The target is an LTXXQ motif family protein from Hyphomicrobiales bacteria, or possibly one domain of it. The binder, a nanobody (VHH), sits against a helical surface where hydrophobic and aromatic side chains lie among polar and charged ones.

Target sequence: MTTSLDRRAQLARMEEARRQTQRQLDMIDRQITRRMTALIPQLQPRRTAYRRGKPPDPGAFLERYRANLAALSAERQPEIDALARKLARQDRAIAAFRERHGSSPSQAA

Starting nanobody: QLQLVESGGGLVQAGGSMRLSCAASRNIANNEMGWHRQAPGKQRELVAKIEFGVPEYADSVKGRFTISRDNTKNTVYLQMNSLKVEDTAVYYCAAYDPLLKKDYWGQGTQVTVSS

This is the structural model for those sequences.
Amino acid sequence: MTTSLDRRAQLARMEEARRQTQRQLDMIDRQITRRMTALIPQLQPRRTAYRRGKPPDPGAFLERYRANLAALSAERQPEIDALARKLARQDRAIAAFRERHGSSPSQAA
Amino acid sequence: QLQLVESGGGLVQAGGSMRLSCAASRNIANNEMGWHRQAPGKQRELVAKIEFGVPEYADSVKGRFTISRDNTKNTVYLQMNSLKVEDTAVYYCAAYDPLLKKDYWGQGTQVTVSS
Repeated sequence: MTTSLDRRAQLARMEEARRQTQRQLDMIDRQITRRMTALIPQLQPRRTAYRRGKPPDPGAFLERYRANLAALSAERQPEIDALARKLARQDRAIAAFRERHGSSPSQAA
Repeated sequence: QLQLVESGGGLVQAGGSMRLSCAASRNIANNEMGWHRQAPGKQRELVAKIEFGVPEYADSVKGRFTISRDNTKNTVYLQMNSLKVEDTAVYYCAAYDPLLKKDYWGQGTQVTVSS
């Protein structure tokens, strides 16, 4: 038999598990960010060609940035996809739990 | 996943200035961030976007608006100067996450420019 206290405890566990999944995605994002930051000097256009009266092409820098970000993301894409699917399952389970028990988080006394 | 909360909107006189803020719930360094607006009876339009320090602006706001970001605070700003009545709209913060390939939107903040 499930009491109101048991339901709150189960919802709290589900929400904590979801937060842990999100933290894993956030860690991957920070790892990729760290690698992109280290690459930035190598992504800049060569200054010698642009010093002769033409400004650097910011579109070329941005295209290089996007390409490198895509490559680093691809290294981790299976892991990212698995965590994203897990997060989606957790969101659905939390929503179903809340709907079955008729509430958002508040408990009327 | 990614929550975006806008602030800084309100009422301002024409010719005035206003700064909008968008606080993100997590790291946005790899995200394309932007501001869109929707005036009554009009389609939502891009105002400004910023991807890794490279801004882009709608022609109607160039020279008057500045987008910037502070990745240490996970916050994006829109500085709006020389405001006109036609700038009146709901302003939305938006993010594109290229790792998840997903768009996120804030709830919007009203900006009203009176003559």

Every structure and binding outcome described here is predicted by computation, and none is measured. Residues are numbered sequentially along each chain, without an antibody numbering scheme.

At the start, the nanobody's CDR1 loop forms a salt bridge from R26 to target D29, and hydrogen bonds from N27 and N30 to target D29 and T33. In CDR2, E51 pairs with target R66, while F52 and V54 rest against target F61. In CDR3, P98 meets target L69, and L99 meets target D29, I32 and I80. Each candidate changes the working design, meaning the best nanobody so far, which is initially the starting sequence.

What does N27I+N30D do in CDR1?

Result: It is predicted to weaken binding greatly. Both original asparagines hydrogen-bond to target D29 and T33, and N30 also bonds to target Y65. The candidate cannot be placed reliably on the target, so its contacts are unknown. Isoleucine's side chain cannot form such bonds, and aspartate may be repelled by target D29, so either change could be responsible.

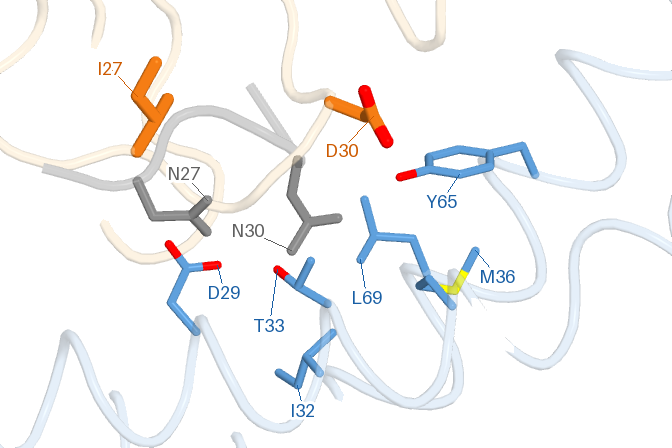
N27I+N30D is overlaid on the working design's pose near target D29, T33 and Y65, with old side chains gray, new ones orange and target residues blue. Throughout, dashed lines are the polar contacts of just the one model drawn; some don't hold up in repeat predictions, and the text doesn't count them.

How does L99Q+K101H in CDR3 compare with the working design?

Result: It is a much poorer predicted binder. Binder L99 normally lies against target D29, I32 and I80, while K101 only grazes target Q77. No dependable pose emerges for the candidate. Polar glutamine plausibly suits the target's isoleucines less well than leucine, although its effect cannot be separated from that of K101H.

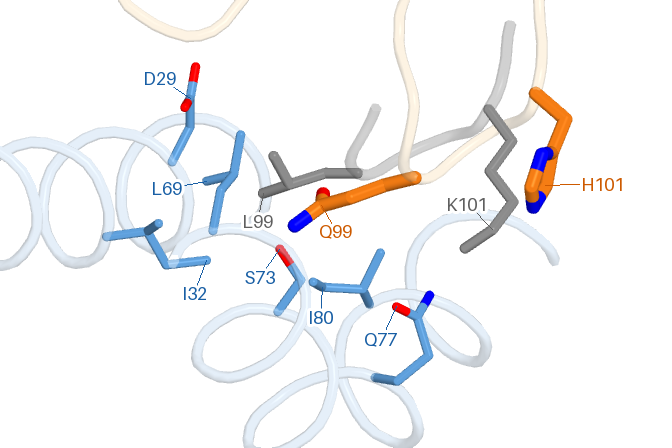
L99Q+K101H is overlaid on the working design's pose beside target I32, Q77 and I80.

What happens with K101I alone?

Result: The change is predicted to destabilize the complex severely. The original CDR3 lysine makes only a glancing contact with target Q77, yet with isoleucine the nanobody has no well-defined placement. That small contact does not explain so large a loss.

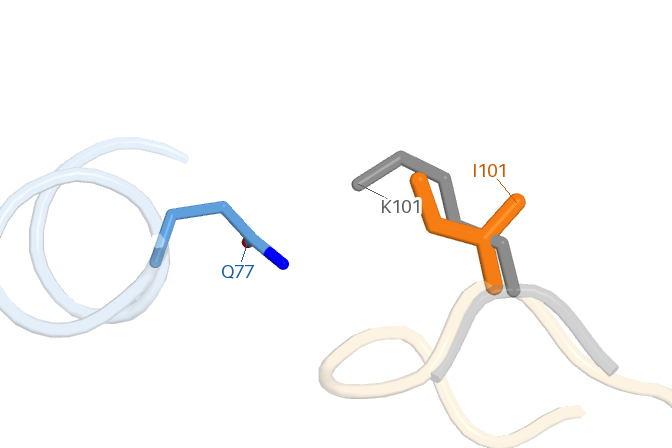
K101I is shown next to target Q77.

And the neighboring change, L100H?

Result: This candidate is predicted to bind far worse. Binder L100 brushes target L25, I80 and A84, and the histidine version cannot be positioned with confidence. A polar ring may be a poor match for these nonpolar residues, though the original contacts are too light to make that a firm explanation.

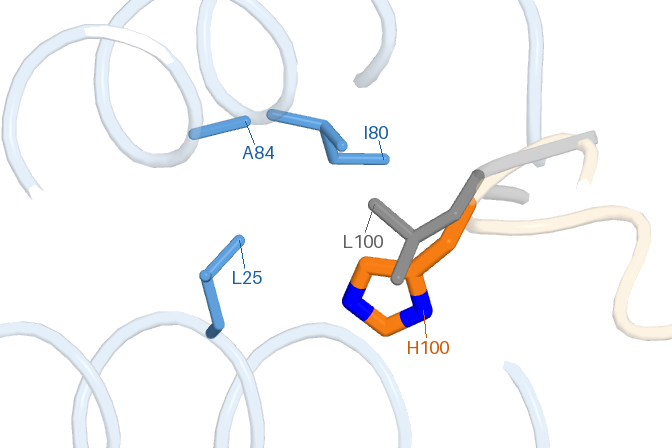
L100H is shown with target L25, I80 and A84.

How does F52I+L100F, spanning CDR2 and CDR3, fare?

Result: It is predicted to weaken binding. The pair removes the aromatic ring that rests on target I40, F61 and Y65, and adds one where binder L100 skims target L25, I80 and A84. Both positions remain hydrophobic, which suggests a problem of shape, but the new pose is uncertain and neither change is tested alone.

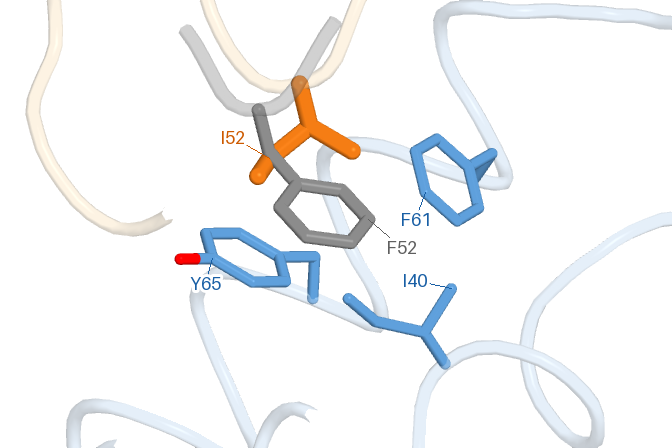
F52I, from F52I+L100F, is shown among target I40, F61 and Y65.

What if the pairing is N27Y+F52I?

Result: This too is a poorer predicted binder than the working design. A bulky tyrosine replaces the asparagine that bonds to target D29 and T33, and isoleucine again replaces the ring beside target F61 and Y65. There is no trustworthy pose to inspect. F52I is common to this loss and the previous one, which makes it a suspect without proving it the cause.

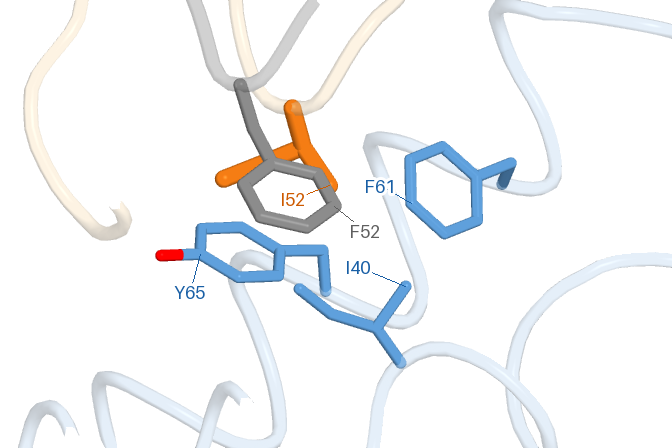
F52I, from N27Y+F52I, is shown facing target I40, F61 and Y65.

What is the effect of N30S+L99N?

Result: The pair is predicted to destabilize the complex greatly. Binder N30 ordinarily hydrogen-bonds to target D29, T33 and Y65, and serine may be too short to do the same. At binder position 99, asparagine offers an amide where leucine presents hydrocarbon to target I32 and I80. Both explanations are inferences, since the candidate's placement is unresolved.

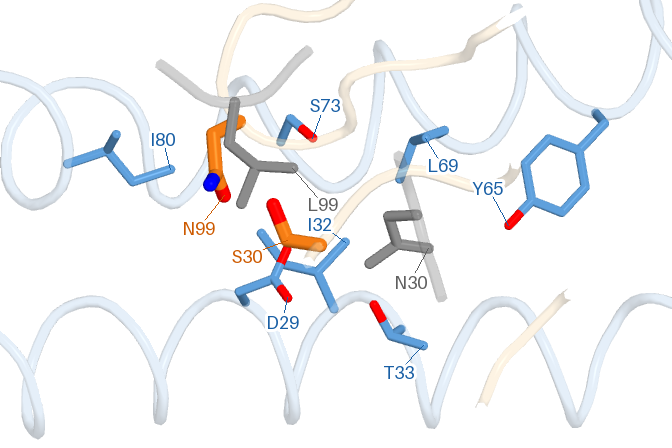
N30S+L99N is shown with target D29, I32, T33, Y65 and I80.

How does the nanobody respond to K101P?

Result: It is predicted to bind much worse, and no reliable pose is found. The lysine's faint contact with target Q77 again accounts for little. Proline restricts the backbone, but isoleucine also does badly here, so the lysine itself may support the shape or charge balance of CDR3.

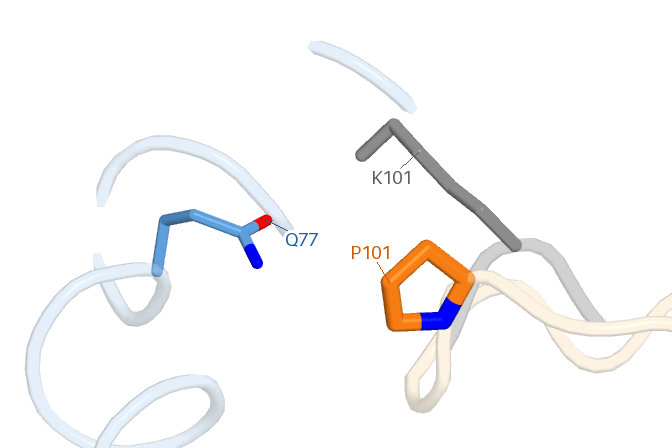
K101P is shown beside target Q77.

What does N27R do on its own?

Result: Predicted binding is essentially unchanged, and the starting sequence remains the working design. The asparagine's hydrogen bonds to target D29 and T33 give way to light arginine contacts with target D29, R30 and T33. Those bonds therefore seem dispensable, or else a positive charge near target D29 makes up for them.

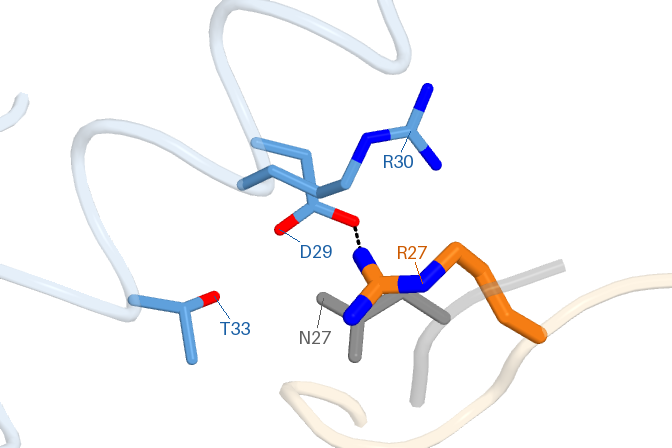
N27R is shown near target D29, R30 and T33.

What follows from the single change L99T?

Result: It is predicted to weaken binding sharply. Leucine lies against target D29, I32 and I80, whereas the threonine candidate has no convincing placement. Shorter and more polar, threonine probably cannot cover the same hydrophobic surface. Because this change comes alone, it ties the loss directly to binder position 99.

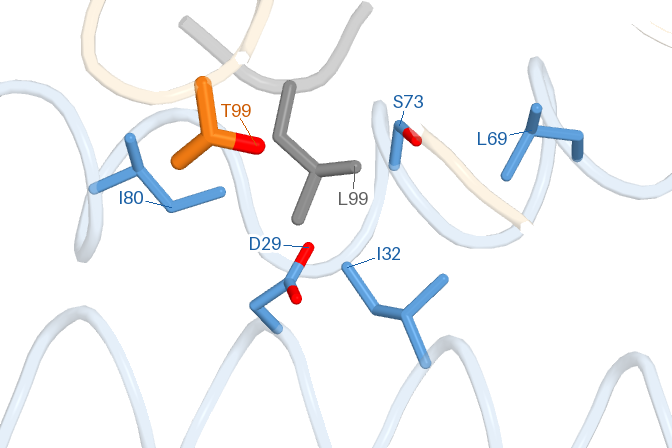
L99T is shown among target D29, I32, L69, S73 and I80.

How does F52P+V54E in CDR2 turn out?

Result: It is a far poorer predicted binder. Between them, binder F52 and V54 cover target I40, F61, L62 and Y65, a largely nonpolar patch. Proline could distort the loop, and glutamate would bring a charge to a surface that cannot easily satisfy it. With the pose uncertain, neither idea can be confirmed.

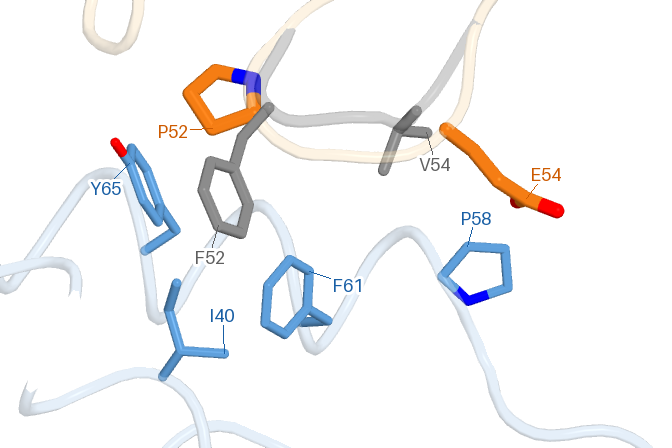
F52P+V54E is overlaid on the working design's pose near target I40, P58, F61 and Y65.

What about F52A by itself?

Result: It is predicted to strengthen binding greatly, and this candidate becomes the working design. Alanine gives up the contact with target I40 but still sits against target F61 and Y65, and binder N30 now packs against target T33. A likely reading is that phenylalanine crowds the target's aromatic rings, while a methyl group lets the nanobody settle more comfortably. A larger hydrophobic side chain is not always a better fit.

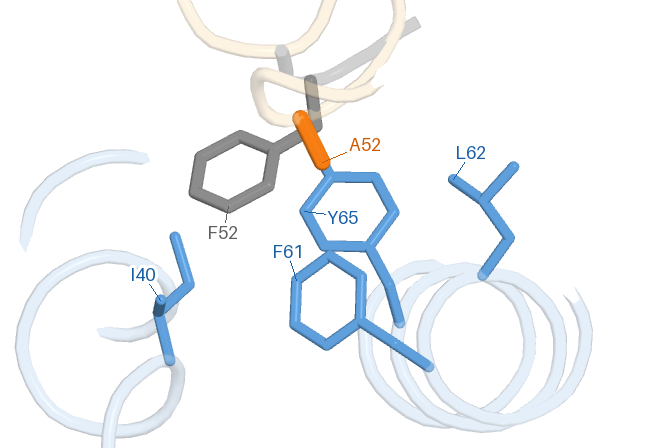
F52A is shown with target I40, F61, L62 and Y65.

With A52 carried forward, what does V54A+L99D do?

Result: It is predicted to destabilize the complex severely, leaving no dependable pose. Alanine shortens the side chain that meets target F61 and L62. Aspartate puts a negative charge where leucine meets target I32, I80 and the acidic D29. That mismatch would fit the earlier L99T result, though V54A may contribute as well.

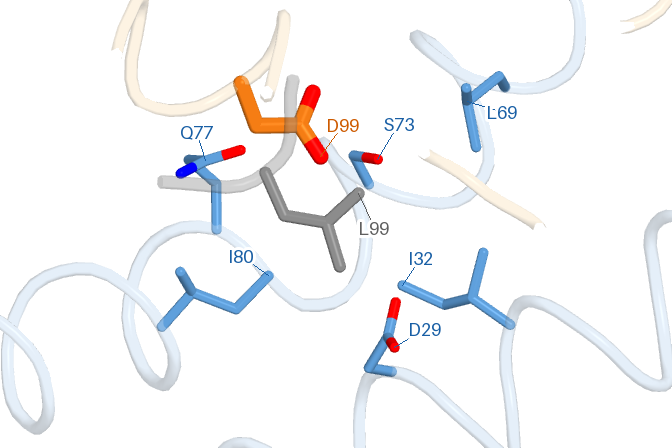
L99D is overlaid on the working design's pose beside target D29, I32 and I80.

How does N30H+L100I compare?

Result: It is predicted to bind far worse. Binder N30 bonds to the backbone and side chain of target D29 and to target T33, and rests against target T33 and L69. Histidine engages only target D29, and binder N27 loses its hydrogen bonds too. Binder position 100 stays in light contact with target I80 and A84, so the visible disruption is mainly in CDR1.

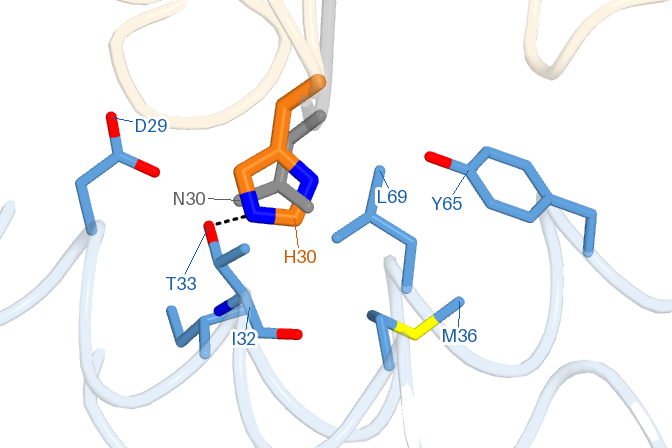
N30H is shown with target D29, T33, L69 and their neighbors.

What comes of N30L+L99I?

Result: The candidate is a much poorer predicted binder. Binder position 30 trades its hydrogen bonds for packing against target T33, M36 and Y65, and the bonds from binder N27 disappear. Isoleucine at 99 keeps target D29 and I32 but meets target L69 in place of I80, perhaps because it branches closer to the backbone. This pair alone cannot show which change is costly.

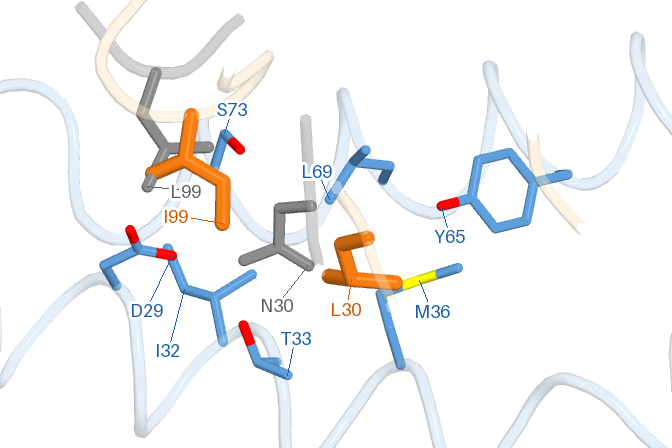
N30L+L99I is shown among target D29, I32, T33, M36, Y65 and L69.

What happens when L100I is made alone?

Result: It is predicted to bind about as well as the working design, which keeps L100. Leucine's light contacts with target L25, I80 and A84 shrink to a light contact with I80, and binder N30 no longer packs against target T33. This tolerance points to N30H as the likelier source of the loss in N30H+L100I.

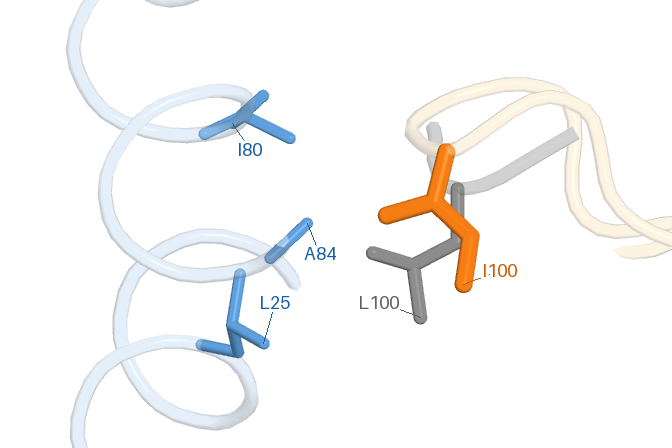
L100I is shown near target L25, I80 and A84.

How does A29F+G53I, spanning CDR1 and CDR2, affect the complex?

Result: Predicted stability stays about level, and the pair is not kept. Phenylalanine extends binder position 29 from target T33 to T37 and I40, and isoleucine reaches target F61 where glycine has no steady contact. Meanwhile, packing is lost between binder N30 and target T33, and between binder P98 and target L69. The gains and losses may cancel.

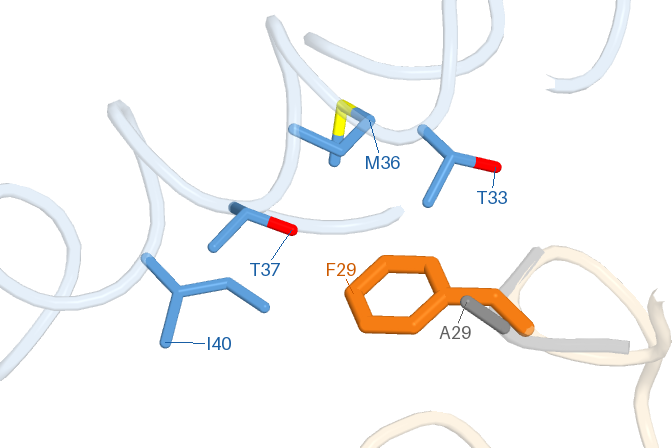
A29F is shown with target T33, M36, T37 and I40.

What is the outcome of N27Y+E51Y?

Result: It is predicted to weaken binding. Tyrosine at binder position 51 lies against target Y65 and R66 but lacks glutamate's salt bridge to R66. Tyrosine at 27 swaps hydrogen bonds for packing against target D29, R30 and T33. Binder N30 also loses its hydrogen bonds, and binder D97 comes close to the like-charged target D29. Any of these shifts could contribute.

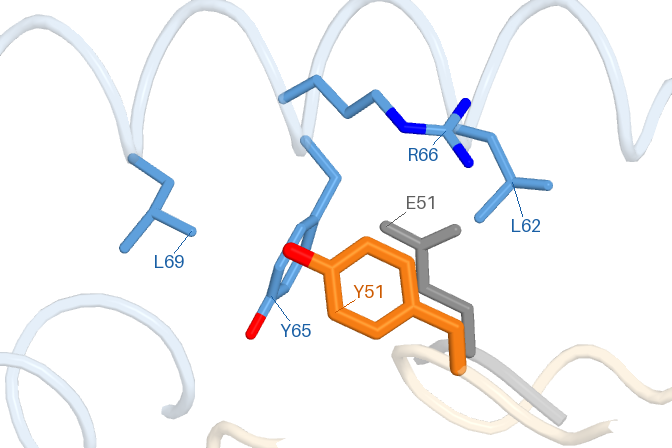
E51Y is shown beside target L62, Y65, R66 and L69.

How does A29E+N30L in CDR1 fare?

Result: It is predicted to stabilize the complex and becomes the working design. Glutamate rests on target T33, as alanine does. Leucine gives up the asparagine's hydrogen bonds and lies against target I32, T33, M36 and L69, while binder N27 loses its bonds as well. Hydrophobic packing plausibly outweighs the lost polar contacts, but neither change is isolated. N30L also appears in the much poorer N30L+L99I, so the difference may reflect harm from L99I, help from A29E, or both.

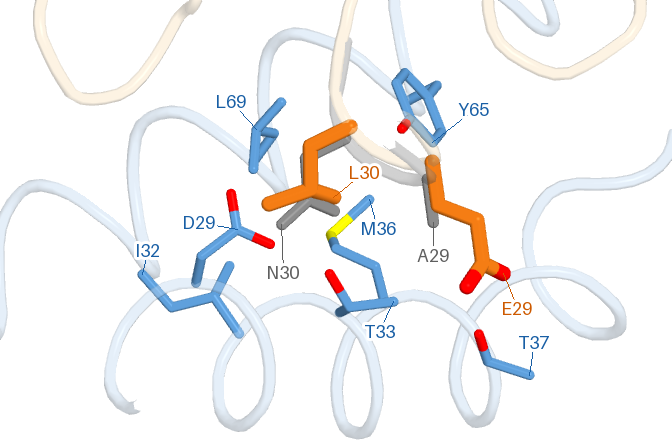
A29E+N30L is shown with target I32, T33, M36, L69 and their neighbors.

The best design overall is A29E+N30L+F52A, which is predicted to bind far better than the starting nanobody and has a confidently modelled interface.

Its sequence: QLQLVESGGGLVQAGGSMRLSCAASRNIELNEMGWHRQAPGKQRELVAKIEAGVPEYADSVKGRFTISRDNTKNTVYLQMNSLKVEDTAVYYCAAYDPLLKKDYWGQGTQVTVSS

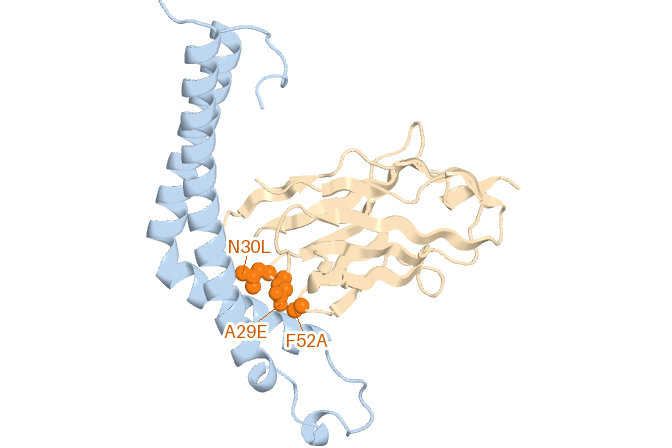
The whole final complex is shown with the target pale blue, the binder pale orange and the side chains that differ from the start as orange spheres.

The predictions favor a binder with well-fitted nonpolar side chains, flanked by salt bridges. The clearest preference is at binder position 52, where a small alanine against target F61 and Y65 does far better than phenylalanine. Leucine is favored at 99, where it finally contacts target D29, I32, S73 and I80 and makes a backbone hydrogen bond to target Q77. At binder position 30, leucine facing target I32, M36 and L69 is favored when accompanied by binder E29 and L99.

Around these, the best design keeps binder R26 paired with target D29 and binder E51 with target R66. Binder V54 covers target F61 and L62, P98 meets target L69, L100 meets target L25, and framework Q1 rests on target Q22 and L87. There appears to be some freedom for arginine at binder position 27 and isoleucine at 100.

The predictions argue against polar or charged side chains at binder position 99, histidine at 100 and probably at 30, and replacing K101, even though its contacts do not reveal why. Candidates with isoleucine or proline at 52, alanine or glutamate at 54, or tyrosine at 51 are also poorer predicted binders, although each carries a second change. Added bulk brings no predicted gain in A29F+G53I, which suggests that this surface rewards fit more than size.